The target is a BrnT family toxin from Gammaproteobacteria.

Its sequence: MKVEYDESKNQRNIEARGLPFTLVDRFDFDGALEVEQLVKGERRYFALGHIEGRLHVLVYTLRGDAVRVTSLRKANKREVRKYGAFCES

The starting design, an 85-residue minibinder: NVEGIETEEEAEEAEEEFIEEFEEIKKEYPKISRALLLMFKRGMRRQMRKIKKAKTKREKRRVIKRFIRIYKKYERMFKNAVKDQ

Predicted structure:
């Protein structure tokens, strides 16, 4: 499985958040709470899951044999609570 | 129906069935992303290792329930990908 992204977006995310998109290699997809939305004919996935013990929001699409990363950030307090409720259900 | 899975052998069979179905449908709809299958395979491999390591019947049931939940997540993603065709 390959990882793709717009390099300009990656650089902006590093500058603003300290989170290179290559961190997706460490994202816990198994444990993630995911929702999806069809946007202009393409499925977009919003995944709330852990990287190295910290909850993150990953936005991605699937293209060919690659995960294309659109966005990556740390989860806020409301999202942490939402994830906790998901795990208890 | 994967909700009835109770054993390691049944879990393994379900995984193989998903892979076979994916490959058959991809022949018909070549644009479906193979990344989905790769994510599924990686996830199921991790869960299968946990099933094999479980020491008690209770622990094994718990890990199998997690396997089923993750399997159903990828099954939903796959069904939606097919529907998008």
């Amino acid at each position: 499985m390959k990882v793709e992204y717009d390099e300009s977006k990656n650089q902006r995310n590093i500058e603003a958040r300290g989170l290179p998109f290559t961190l997706v290699d460490r994202f816990d997809f198994d444990g993630a709470l995911e929702v999806e939305q069809l946007v202009k004919g393409e499925r977009r996935y919003f995944a709330l899951g852990h990287i190295e013990g910290r909850l993150h929001v990953l936005v991605y699409t699937l293209r060919g044999d690659a995960v294309r990363v659109t966005s990556l950030r740390k989860a806020n307090k409301r999202e942490v609570r939402k994830y906790g409720a998901f795990c208890e259900s | 129906n994967v909700e009835g899975i109770e054993t390691e052998e049944e879990a393994e069979e379900a995984e193989e069935e998903f892979i076979e179905e994916f490959e058959e449908i991809k022949k018909e709809y070549p644009k479906i992303s193979r990344a989905l299958l790769l994510m599924f395979k990686r996830g199921m491999r991790r869960q299968m290792r946990k099933i094999k390591k479980a020491k008690t019947k209770r622990e094994k049931r718990r890990v199998i329930k997690r396997f089923i939940r993750i399997y159903k997540k990828y099954e939903r993603m796959f069904k939606n990908a097919v529907k998008d065709q």

Every structure here is a prediction, and every effect on binding is computed from those models rather than measured.

Our first trial makes two swaps in the binder, A35N+D84Y, and is expected to hurt badly. In the starting design, A35 on helix 2 nestles against the target's D65 and A66, while D84 on helix 3 forms a salt bridge with the target's R43. After the swaps, the binder cannot be placed with confidence. Asparagine may fit poorly in alanine's spot, and tyrosine gives up the negative charge, but we can't separate the two effects.

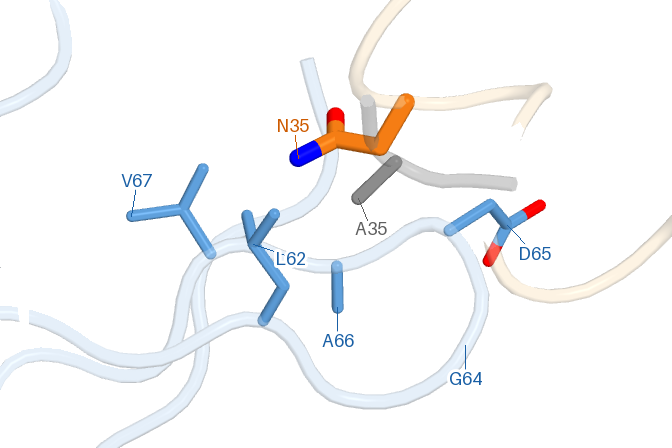
A35N beside target residues L62 and G64 to V67, with the old side chain in gray, the new one in orange and the target's residues in blue. Throughout, dashed lines are the polar contacts of just the one model drawn; only those that persist from model to model count as bonds in the text.

Back on the starting design, E75R+M77L is expected to hurt. Binder position 75 makes no lasting contact either way, and leucine at 77 rests on the target's Y45 as methionine did. The binder's R76 even gains a salt bridge to the target's E36, so the contacts don't explain the loss.

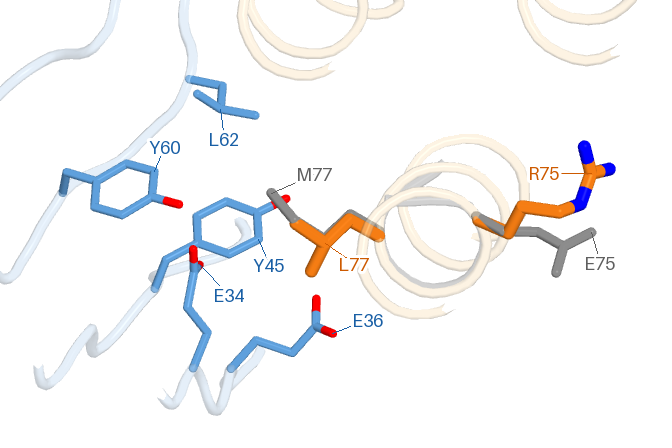
M77L and E75R, with target residues E34, E36, Y45, Y60 and L62.

Next is L36F+R66A, which is expected to hurt a great deal. The binder's L36 had leaned on the target's L62, and its R66 only brushed the target's D30 and G31. Now no reliable complex emerges. Perhaps an aromatic ring is too bulky where two leucines met, though either swap could be responsible.

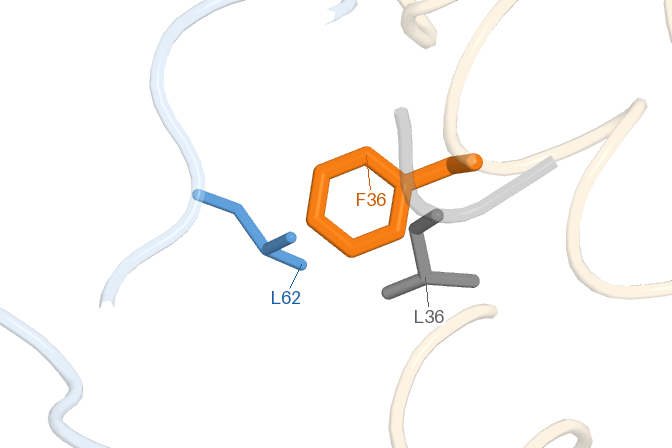
L36F next to the target's L62.

E16K+R42E is expected to help. Binder position 16, on helix 1, has no stable contact before or after. On helix 2, arginine at 42 hardly reached the target's M1, whereas glutamate hydrogen-bonds to its backbone. An acidic group plausibly suits the start of a chain, with its free amino group. Both swaps go forward in the best design so far.

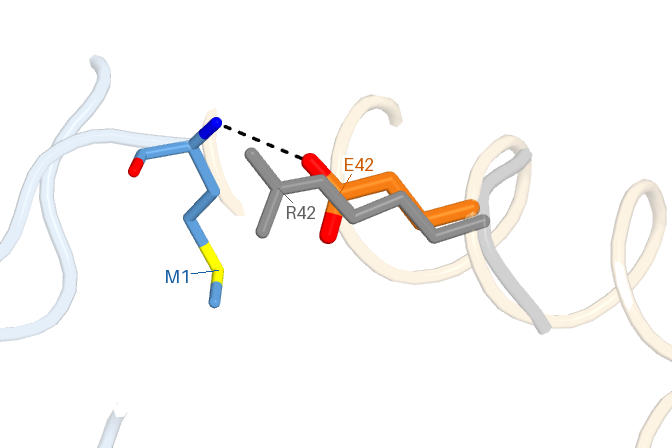
R42E next to the target's M1.

On that background, E3D+G43S is expected to help as well. Binder residue 3 sits in a loop and stays unengaged. Glycine at 43 had no side chain to offer the target's D30, but serine hydrogen-bonds to it. A small hydroxyl is a natural partner for a carboxylate, and replacing glycine may also steady helix 2. Nearby, the binder's L38 gains contact with the target's D65, while the binder's M39 leaves the target's M1. We keep both swaps.

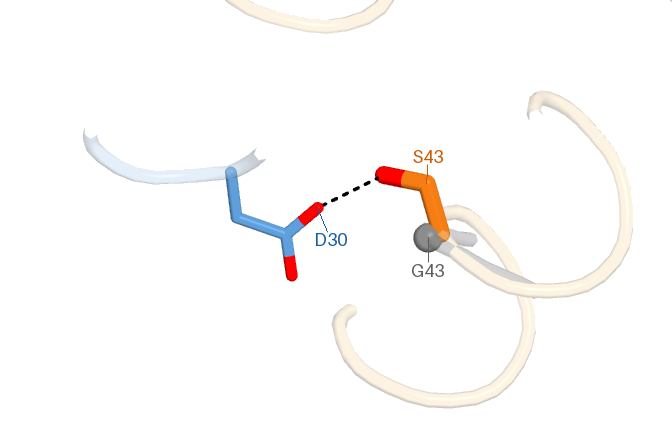
G43S next to the target's D30.

Moving to the end of helix 3, N80H+D84E is expected to hurt. Histidine retains the hydrogen bond to the target's E36 but no longer lies snugly against it. Glutamate preserves the salt bridge to the target's R43 and adds some packing. With so much retained, the contacts offer no clear cause.

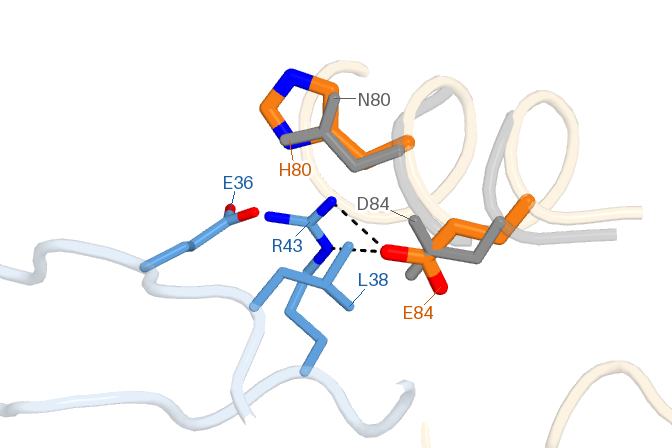
N80H and D84E, with target residues E36, L38 and R43.

The trial Q47E+D84T is expected to hurt severely. The binder's Q47 had hydrogen-bonded to the target's D30, and glutamate now sets one negative charge beside another. Threonine at 84 reduces the salt bridge with the target's R43 to a hydrogen bond. Both changes look electrostatically unfavorable, and both may contribute.

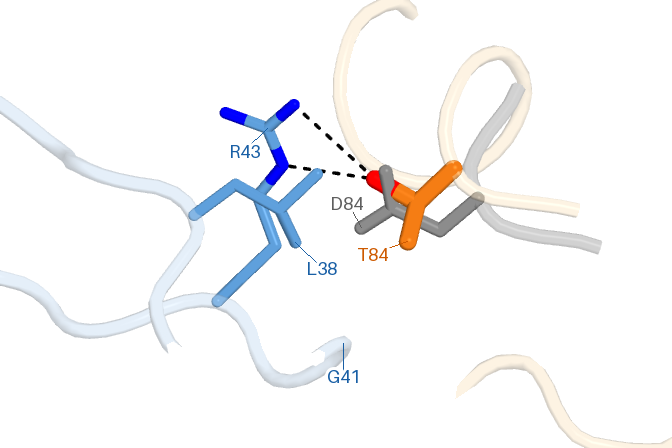
D84T, with target residues L38, G41 and R43.

What about I70L+M77L? This pair is expected to hurt. The new leucines keep their predecessors' partners on the target, D30 and Y45. Over on helix 2, the binder's M39 regains the target's M1, but A35 and L38 lose contact with the target's L62 and D65, respectively. Small changes in shape may be altering how the whole binder sits.

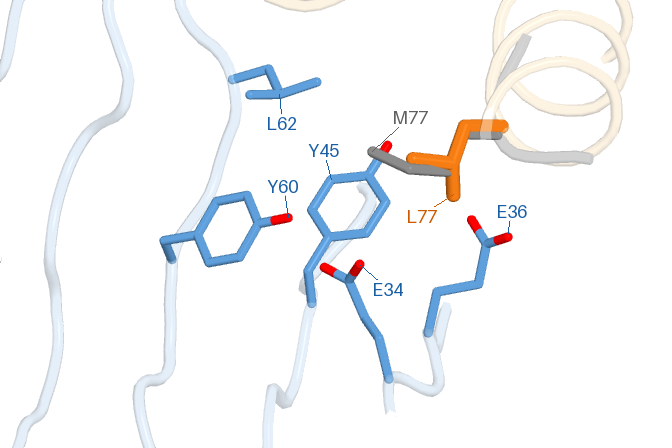
M77L, with target residues E34, E36, Y45, Y60 and L62.

R34T+A35K, at the start of helix 2, is expected to hurt too. Threonine adds a hydrogen bond to the backbone of the target's G64, and lysine extends to the target's M1 and V67. However, the binder's L38 comes off the target's D65, and the binder's M39 loses the target's Y60 and V67. The local gains seem to come at the price of packing farther along the helix.

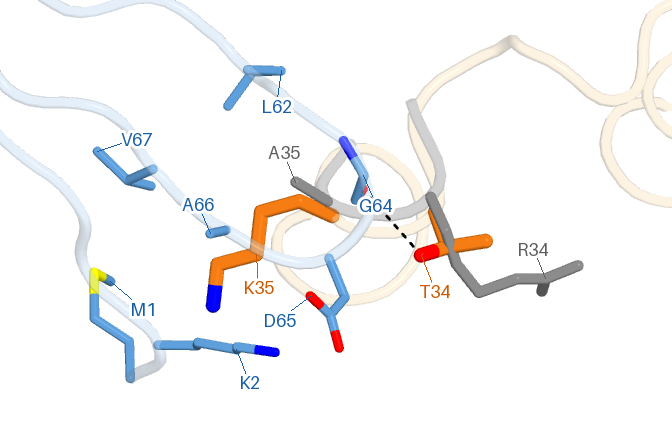
A35K and R34T, with target residues including M1, L62, G64, D65 and V67.

With R66E+M77L, the change is again expected to hurt. Binder position 66 loses its faint contact with the target's D28, D30 and G31, and glutamate may be unwelcome near those acids. Leucine still meets the target's Y45. M77L has now appeared in three unfavorable pairs, which casts suspicion on it without isolating it.

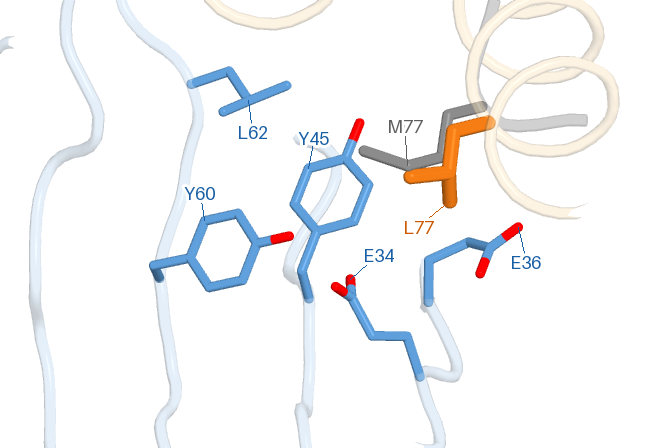
M77L amid the target's E34, E36, Y45, Y60 and L62.

R34N+L38N is expected to make little difference. The binder's N34 keeps the backbone hydrogen bond with the target's G64 and adds a bond to the target's D65, while N38 largely withdraws from that same aspartate. The gain and loss may cancel, and the best design so far stands.

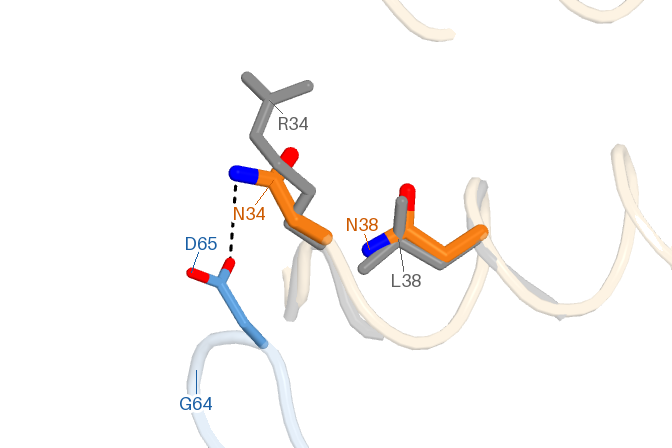
R34N and L38N, with target residues G64 and D65.

Then comes L36F+K73M, expected to hurt sharply. The binder's K73 had formed a salt bridge with the target's E34 and a hydrogen bond to the backbone of the target's F29, and methionine can supply neither. No trustworthy arrangement of the complex is found. That has now happened in both trials containing L36F, so crowding at the target's L62 is also a suspect.

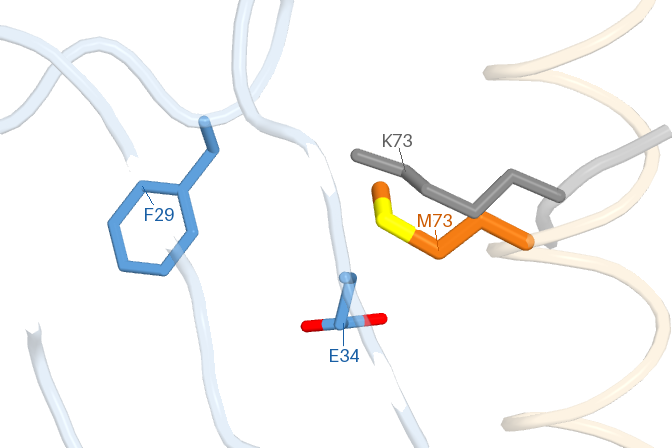
K73M, with target residues F29 and E34.

Replacing two arginines, R46Q+R66M, is expected to hurt. The binder's R46 had a salt bridge with the target's D30, which glutamine scarcely reaches. Binder position 66 is marginal before and after, so the lost bridge is the likelier cause.

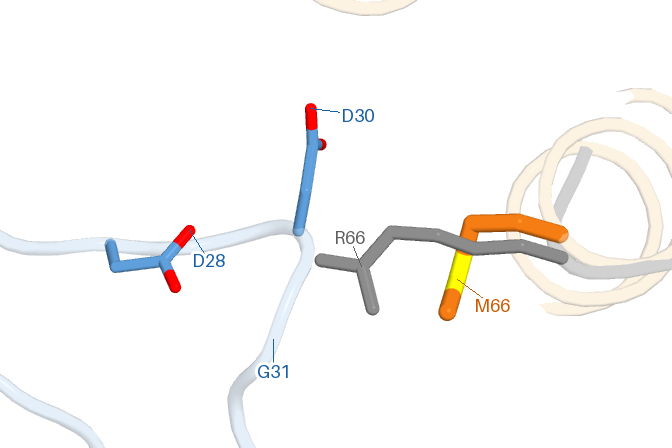
R66M, with target residues D28, D30 and G31.

A related trial, R46Q+R66V, is likewise expected to hurt. The bridge to the target's D30 disappears again, valine finds no regular partner, and the binder's K73 loses its packing against the target's E34. Getting the same result with different residues at 66 strengthens the case for arginine at 46.

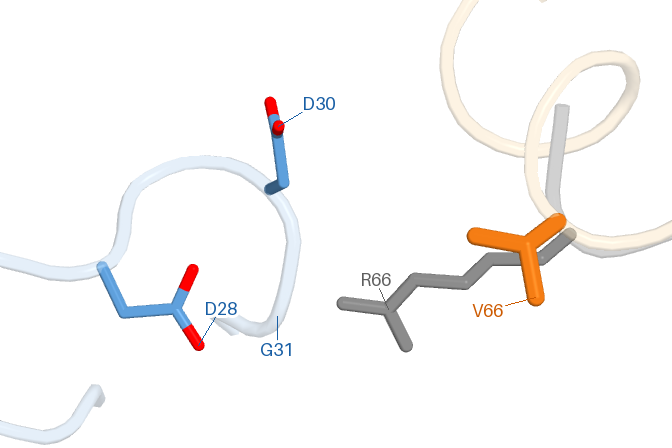
R66V, with target residues D28, D30 and G31.

L36I+L38I is expected neither to help nor to hurt, and we don't carry it forward. The isoleucines meet the target's L62 and D65 as the leucines did, and the binder's M39 picks up the target's M1. These positions appear to tolerate different branching when size and hydrophobicity are preserved.

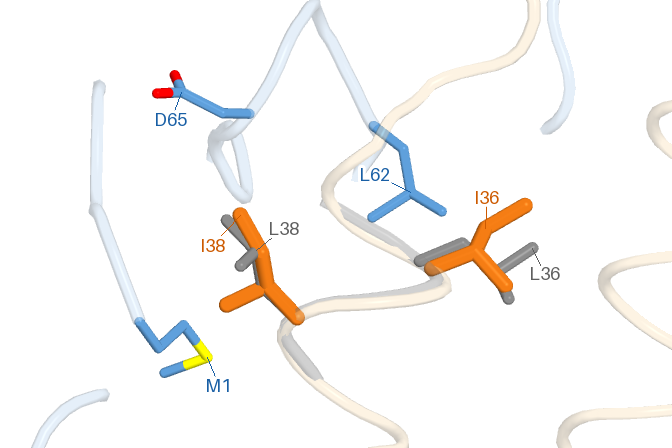
L38I and L36I, with target residues M1, L62 and D65.

Now take I19E+R34P, which is expected to hurt. Proline lies against the target's G64 and D65, but the backbone hydrogen bond to G64 is gone, as fits a residue with no amide hydrogen. Binder position 19 doesn't engage the target, although a charge there could disturb the binder's own fold.

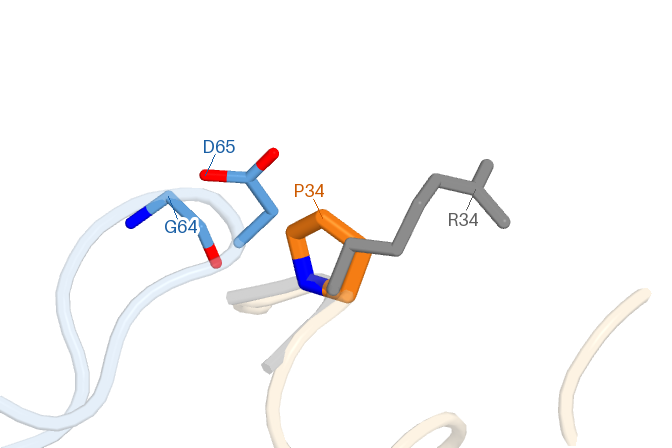
R34P, with target residues G64 and D65.

The pair R66A+M77K is expected to help. Lysine at 77 still lies along the target's Y45, and it adds a salt bridge to the target's E34 and a hydrogen bond to the target's Y60. Its hydrocarbon stem can stand in for methionine while its charged tip serves the polar neighbors, which probably explains the gain, though the swap isn't tested alone. Alanine at 66 gives up only glancing contacts, and the binder's N80 loses some packing on the target's E36. Seeing R66A tolerated also points to L36F as the trouble in their earlier pairing. Both swaps join the best design so far.

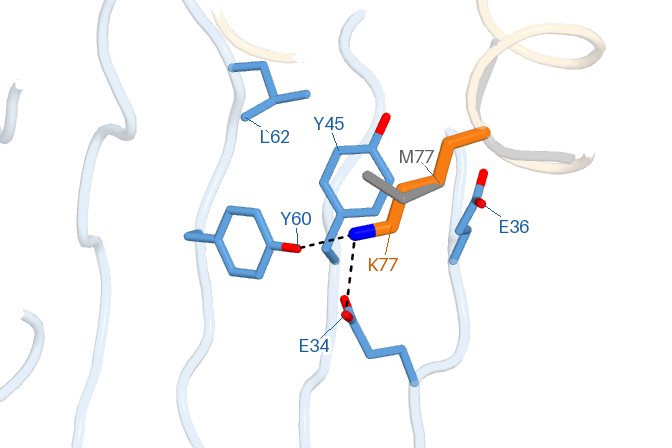
M77K, with target residues E34, E36, Y45, Y60 and L62.

From there, M39V+E42V is expected to hurt. The binder's M39 had reached a hydrophobic patch formed by the target's F29, Y60 and V67. Valine, apparently too short, touches only the target's M1. Meanwhile, valine at 42 forfeits the hydrogen bond to that residue's backbone.

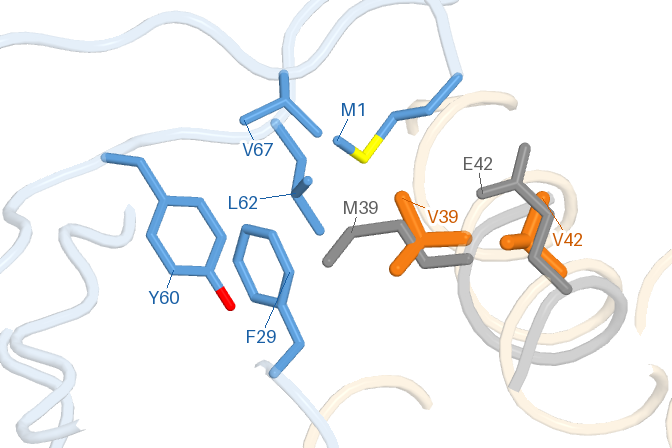
M39V and E42V, with target residues M1, F29, Y60, L62 and V67.

Q47Y+N80D is expected to hurt heavily. Tyrosine rests against the target's D30 without glutamine's hydrogen bond. Aspartate gains a salt bridge to the target's R43, but trades its hydrogen bond with the target's E36 for a close approach of like charges. The binder's K73 also loses its bridge to the target's E34. Together, these losses seem to outweigh the new attraction.

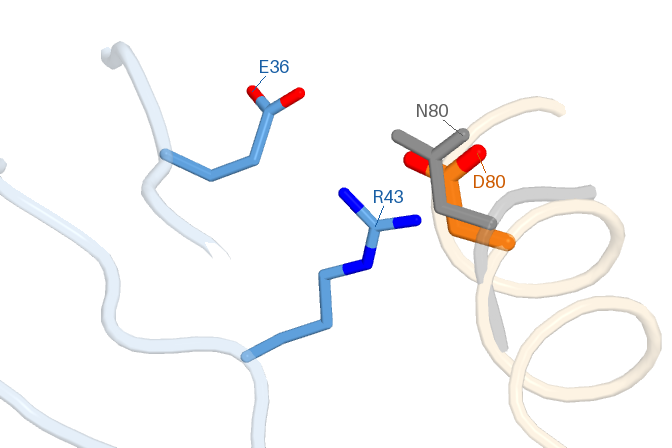
N80D, with target residues E36 and R43.

The best design overall therefore carries E3D+E16K+R42E+G43S+R66A+M77K. It is predicted to bind far better than the starting design, and its interface is modelled with confidence.

Its sequence: NVDGIETEEEAEEAEKEFIEEFEEIKKEYPKISRALLLMFKESMRRQMRKIKKAKTKREKRRVIKAFIRIYKKYERKFKNAVKDQ

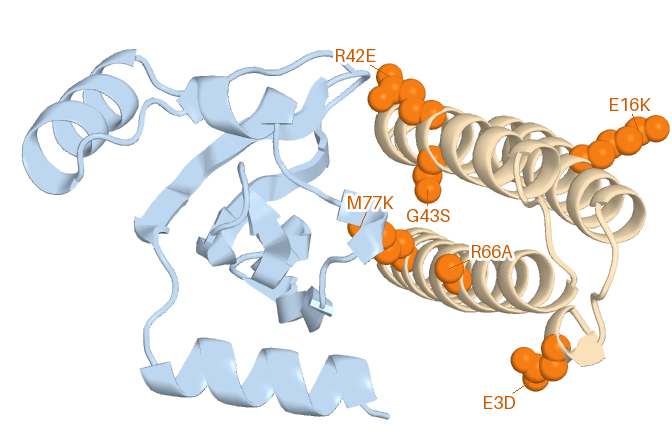
The whole final complex, with the target in pale blue, the binder in pale orange and the side chains that differ from the start as orange spheres.

So what does this target want from a binder? The predictions favor positive charges and hydrogen-bond donors facing its acidic residues. The binder's S43, R46 and Q47 gather around the target's D30, with R69 bonding to its backbone and I70 resting alongside. Lysines at binder positions 73 and 77 pair with the target's E34, and a neutral N80 bonds to the target's E36. Acidic side chains suit places with a complementary partner: the binder's E42 at the target's M1, and the binder's D84 at the target's R43.

Along the start of helix 2, the predictions favor a close fit. That means a backbone at binder position 34 that can bond to the target's G64, a small alanine at 35, leucine or isoleucine at 36 against the target's L62, and a long, flexible methionine at 39 reaching the target's F29, Y60 and V67.

Because the swaps came in pairs, advice on any single position is an inference. Still, the models argue against acids at binder positions 47 and 80, larger residues at 35, an aromatic ring at 36, proline at 34, a short side chain at 39, leucine at 77, and removing the charge at 42, 46, 73 or 84.